Scientist: The target is YazB, an uncharacterized HTH-type transcriptional regulator from Bacillus subtilis.

Target sequence: MEAEIWGRRIRAFRKLKGYTQEGFAKALGISVSILGEIERGNRLPSAAIIQDAADVLNISADELAPPEK

Starting nanobody, numbered sequentially along the chain: EVQLVESGGGLVQPGGSLRLSCAASGFDIGERAMYWVRQAPGKGLEWVATIGAGEGGIYYVDSVKGRFTISRDNAKKSLYLQMNSLRAEDTAVYYCARLGRNPSGSLYEPFGAAYRGQGTLVTVSS

Here is the predicted structure of the unmutated complex.
């Protein structure tokens, strides 16, 4: 799974729900730098981060995941 | 079934220390972000600390920075809050928490979206 696709989706959902990067990072328990790397596609989010992000955003992990080809 | 059970509260004098524990079952505590929140008498819930999944980051509310330490022991399925230099304003019921899918609350108030236990009372008084 490409880190760029995950990063774009996480950023899009974060912005849609009205969270700043700082606030989202704090809720996930990761640094703002790591979140920035994830959103820019420079770091693949772990399964743990994906699940916590989905819960924070009040969506399912399947909805957060990139579409299957 | 997710369960969280807090313990370790008690009566302590100002300047004293307590260590709170949270026993977790029904999920892998290392795979989720975990939180401590507290509720002072007659007040709303206040977020105290976050520890992220894995080797995740740690955040504290400004009023406890340098005095409180959140930690986790995955083998013992336990979350801890070491509280030092306690003050009267730290008097509260303390809860550990984990997020759930069914939140109506905000990202900054995990108690509204989270599983939590019954709480453990900390009283700081002379």
């Amino acid at each position: 799974m490409e880190a760029e696709i995950w990063g774009r989706r996480i950023r899009a959902f974060r912005k849609l729900k009205g969270y700043t990067q700082e606030g989202f990072a704090k809720a996930l328990g990761i640094s703002v730098s790591i979140l920035g790397e994830i959103e820019r596609g420079n770091r693949l989010p772990s399964a743990a981060i994906i699940q916590d992000a989905a819960d924070v955003l009040n969506i399912s992990a399947d909805e957060l995941a990139p579409p299957e080809k | 079934e997710v369960q969280l059970v807090e313990s370790g509260g008690g009566l302590v004098q100002p300047g004293g220390s307590l260590r709170l524990s949270c026993a977790a079952s029904g999920f892998d505590i290392g795979e989720r972000a975990m939180y401590w929140v507290r509720q002072a008498p007659g007040k709303g819930l206040e977020w105290v600390a976050t520890i992220g999944a894995g080797e995740g980051g740690i955040y504290y509310v400004d009023s406890v920075k340098g005095r409180f330490t959140i930690s986790r022991d995955n083998a013992k399925k336990s979350l801890y809050l070491q509280m030092n230099s306690l003050r009267a304003e730290d008097t509260a019921v303390y809860y550990c928490a984990r997020l759930g899918r069914n939140p109506s609350g905000s990202l900054y108030e995990p108690f509204g979206a989270a599983y939590r236990g019954q709480g453990t009372l900390v009283t700081v008084s002379s």

Colleague: Every structure and outcome here is predicted, and none is measured.

Scientist: Would the nanobody bind better or worse with A33→N in CDR1?

Colleague: Neither; it is predicted to bind about the same. A methyl gives way to a polar amide, but neither version has a reliable placement on the target. The starting design remains the parent, our best so far.

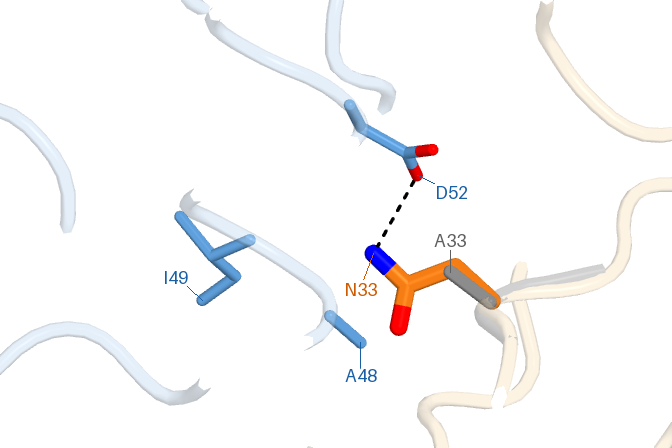
A33→N near target A48, I49 and D52, with the old binder overlaid on the new pose, the old side chain gray, the new one orange and target residues blue. Throughout, dashed lines are the polar contacts of just the one model drawn; the text follows the consensus of the predictions, so the two can differ.

Scientist: Is binding preserved, improved or reduced following L107→S in CDR3?

Colleague: Reduced, in the prediction, so L107 stays. Serine removes hydrophobic surface, but without a trustworthy pose no contact explains the loss.

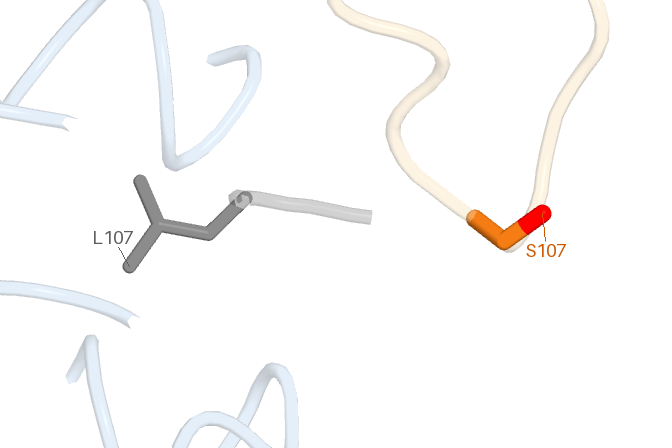
L107→S in overlay, with no target residue close enough to draw.

Scientist: What's G100→R in CDR3 likely to do to binding?

Colleague: Likely nothing, by the prediction. A long, positive side chain replaces flexible glycine, yet the docking stays uncertain. We keep G100.

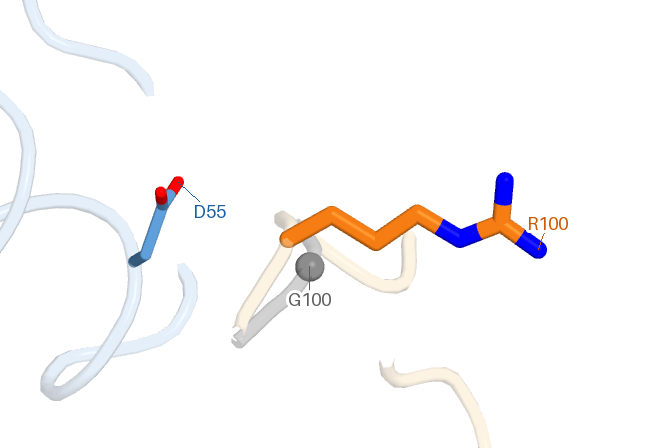
G100→R beside target D55.

Scientist: Does Y59→W in CDR2 strengthen the binder's hold?

Colleague: No, predicted binding stays roughly where it was. The larger aromatic ring leaves the pose unresolved, and Y59 stays.

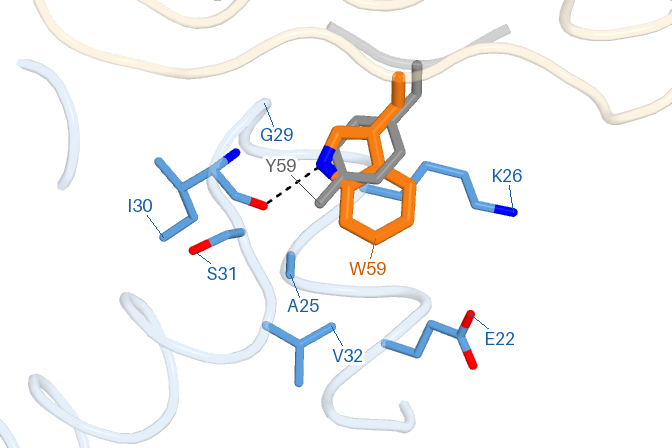
Y59→W with target residues including A25, K26, G29 and I30.

Scientist: Does R32→L in CDR1 make the binder stick better?

Colleague: No, it makes predicted binding worse, so we keep arginine. Losing the positive charge may matter, though neither design is placed well enough to identify a partner.

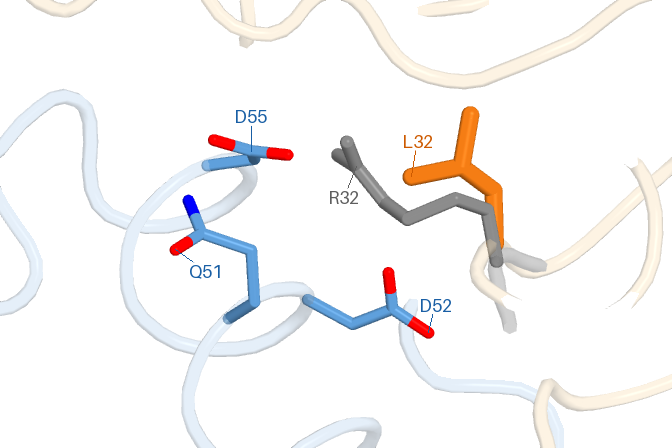
R32→L near target Q51, D52 and D55.

Scientist: Would P103→Y in CDR3 bind better or worse than the parent?

Colleague: Worse, as modelled. Proline restricts the backbone, so tyrosine might loosen the loop, but there are no dependable contacts to explain the result. P103 stays.

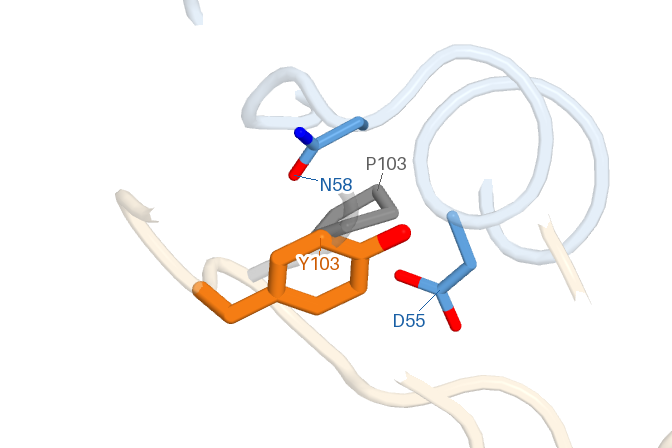
P103→Y in overlay, near target D55 and N58.

Scientist: Is binding preserved, improved or reduced with Y108→L in CDR3?

Colleague: It is predicted to be preserved. Trading the aromatic ring for a branched aliphatic chain still gives no convincing pose, and the parent is unchanged.

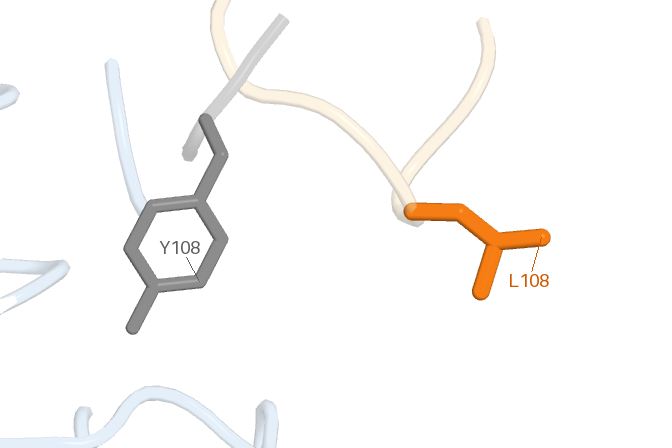
Y108→L in overlay, with no target residue near enough to show.

Scientist: What's G57→T in CDR2 likely to do?

Colleague: Likely enhance binding, and the predicted gain is large. The binder now has a well-defined pose. Its T57 makes a backbone-to-backbone hydrogen bond with target G29, rests against I30 and hydrogen-bonds to the backbone of S31. Glycine can make backbone bonds too, so I infer that threonine helps by steadying CDR2 against this target loop while adding packing surface. This design becomes the parent.

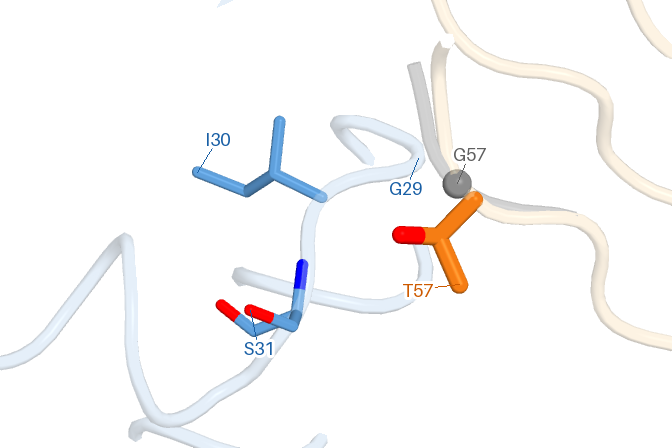
G57→T beside target G29, I30 and S31.

Scientist: Does T57→Y strengthen the hold?

Colleague: No, computed binding stays about level. Tyrosine keeps the contacts with target G29 and I30, and leans on S31 instead of hydrogen-bonding to it. Elsewhere, binder N102 meets target N58, and binder Y108 hydrogen-bonds to target Y19 and the V56 backbone. Binder W47 and R101 lose their packing against target K26 and I59, respectively. The S31 hydrogen bond therefore looks replaceable, but we keep T57.

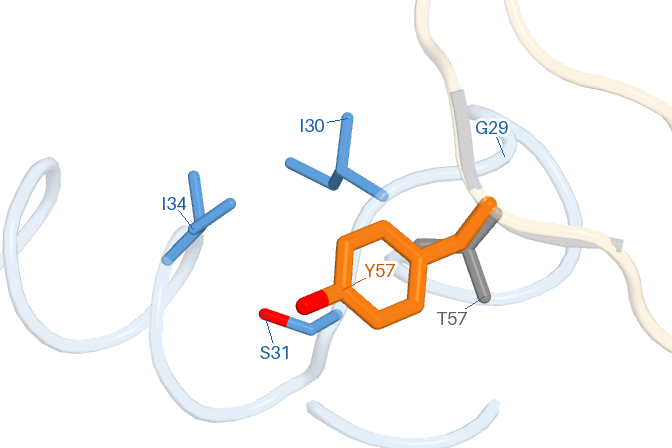
T57→Y with target G29, I30, S31 and I34.

Scientist: Does F111→I in CDR3 make the binder stick better?

Colleague: No, it is expected to bind much as before. Phenylalanine lies against target K26 and A27, whereas isoleucine finds no lasting contact. Binder T57 also loses both hydrogen bonds, though it now packs against target G29. Meanwhile binder E55 gains a salt bridge to target R43, and binder L107 meets target K17, which may compensate. F111 stays.

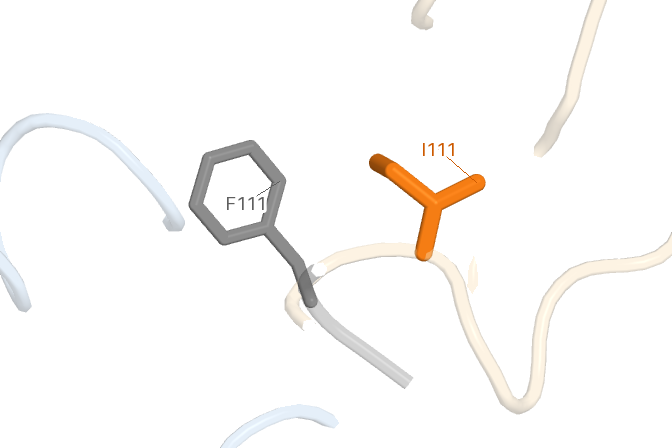
F111→I in overlay, with no target residue within drawing range.

Scientist: Would N102→R in CDR3 bind better or worse than the parent?

Colleague: Better, according to the prediction. Asparagine has no consistent partner here. Arginine hydrogen-bonds to the backbones of target D55 and V56, packs against target N58 and bonds to it through its own backbone. Its reach and hydrogen-bond donors plausibly suit the exposed carbonyls where the target helix ends. R102 joins T57 in the parent.

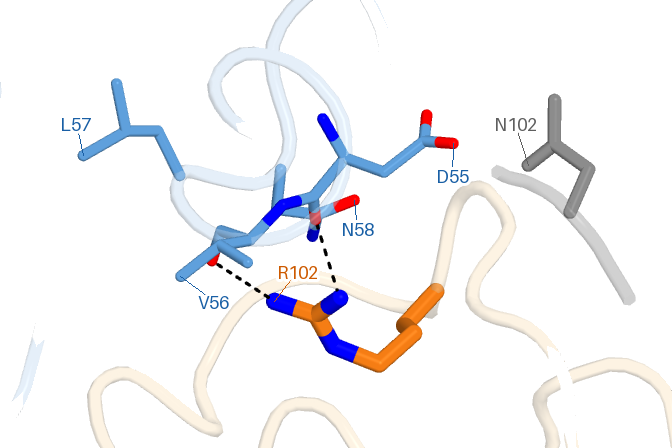
N102→R in overlay, with target D55, V56, L57 and N58.

Scientist: Is binding preserved, improved or reduced following L99→P in CDR3?

Colleague: Improved, as modelled. Leucine sits against target V56, while proline only grazes D52, D55 and V56, so the local contacts don't explain the gain. Binder F111 picks up its packing against target K26 and A27 again, and binder R32 loses contact with target Q51. Proline may favor a useful shape at the base of CDR3. P99 is carried forward.

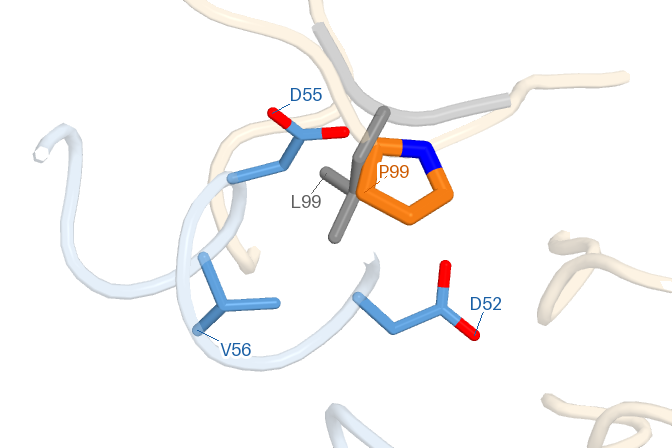
L99→P near target D52, D55 and V56.

Scientist: What's A33→W in CDR1 likely to do to binding?

Colleague: Likely diminish it, with a large predicted loss. The alanine's backbone hydrogen-bonds to target D52, and with tryptophan the binder no longer docks reliably. The ring is probably too bulky for such a close approach. Asparagine's neutral result here says little about fit, since that comparison has no defined pose. We keep A33.

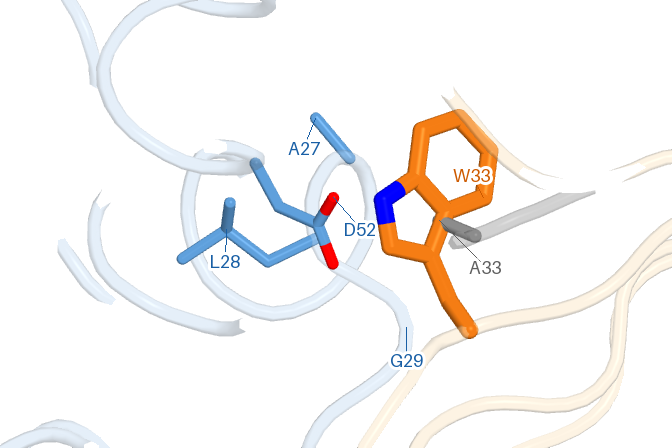
A33→W with target A27, L28, G29 and D52.

Scientist: Does the reverse mutation R102→N strengthen the current parent's hold?

Colleague: No, predicted binding stays roughly where it was. Asparagine keeps the backbone bond to target N58 but loses the packing there and the bonds to D55 and V56. Binder P99 gains packing against target V56, and binder R101 trades its contacts with target N58 for packing against D55 and S60. Arginine's advantage thus seems to depend on context: with P99 present, the loop may compensate for its absence. R102 stays.

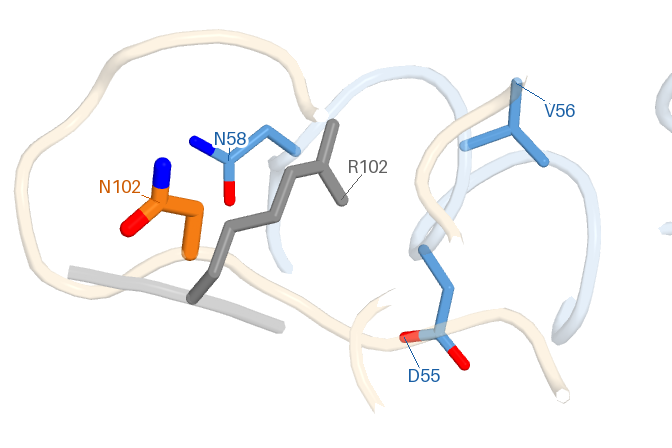
R102→N near target D55, V56 and N58.

Scientist: Which design is best overall?

Colleague: The one carrying G57→T, L99→P and N102→R. It has a confidently modelled interface and is predicted to bind far better than the start.

Final sequence: EVQLVESGGGLVQPGGSLRLSCAASGFDIGERAMYWVRQAPGKGLEWVATIGAGEGTIYYVDSVKGRFTISRDNAKKSLYLQMNSLRAEDTAVYYCARPGRRPSGSLYEPFGAAYRGQGTLVTVSS

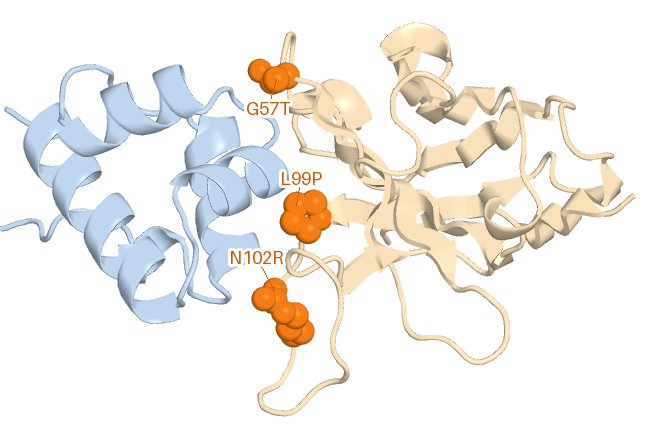
The final complex, with the target pale blue, the binder pale orange and the side chains changed by G57→T, L99→P and N102→R as orange spheres.

Scientist: So what does this target want from a binder?

Colleague: The predictions favor a CDR2 that lies along the target's G29–S31 loop. At binder position 57, threonine does far better than glycine, and tyrosine does about as well as threonine. Binder Y59 lays its ring against target A25, K26, G29 and I30. Nearby, binder T50 and Y35 hydrogen-bond to the backbones of target K26 and A27, respectively. Binder F111 covers those same residues, though isoleucine is tolerated.

On the target's acidic helix, the predictions favor a positive residue at binder position 32, where arginine forms salt bridges with target D52 and D55, and a small one at 33. Around target N58, binder R101 and R102 supply hydrogen bonds and packing, although asparagine also serves at 102 once the favored proline is at 99. The changes they disfavor in the binder are great bulk at 33 and, judging from the starting design alone, leucine at 32, tyrosine at 103 and serine at 107.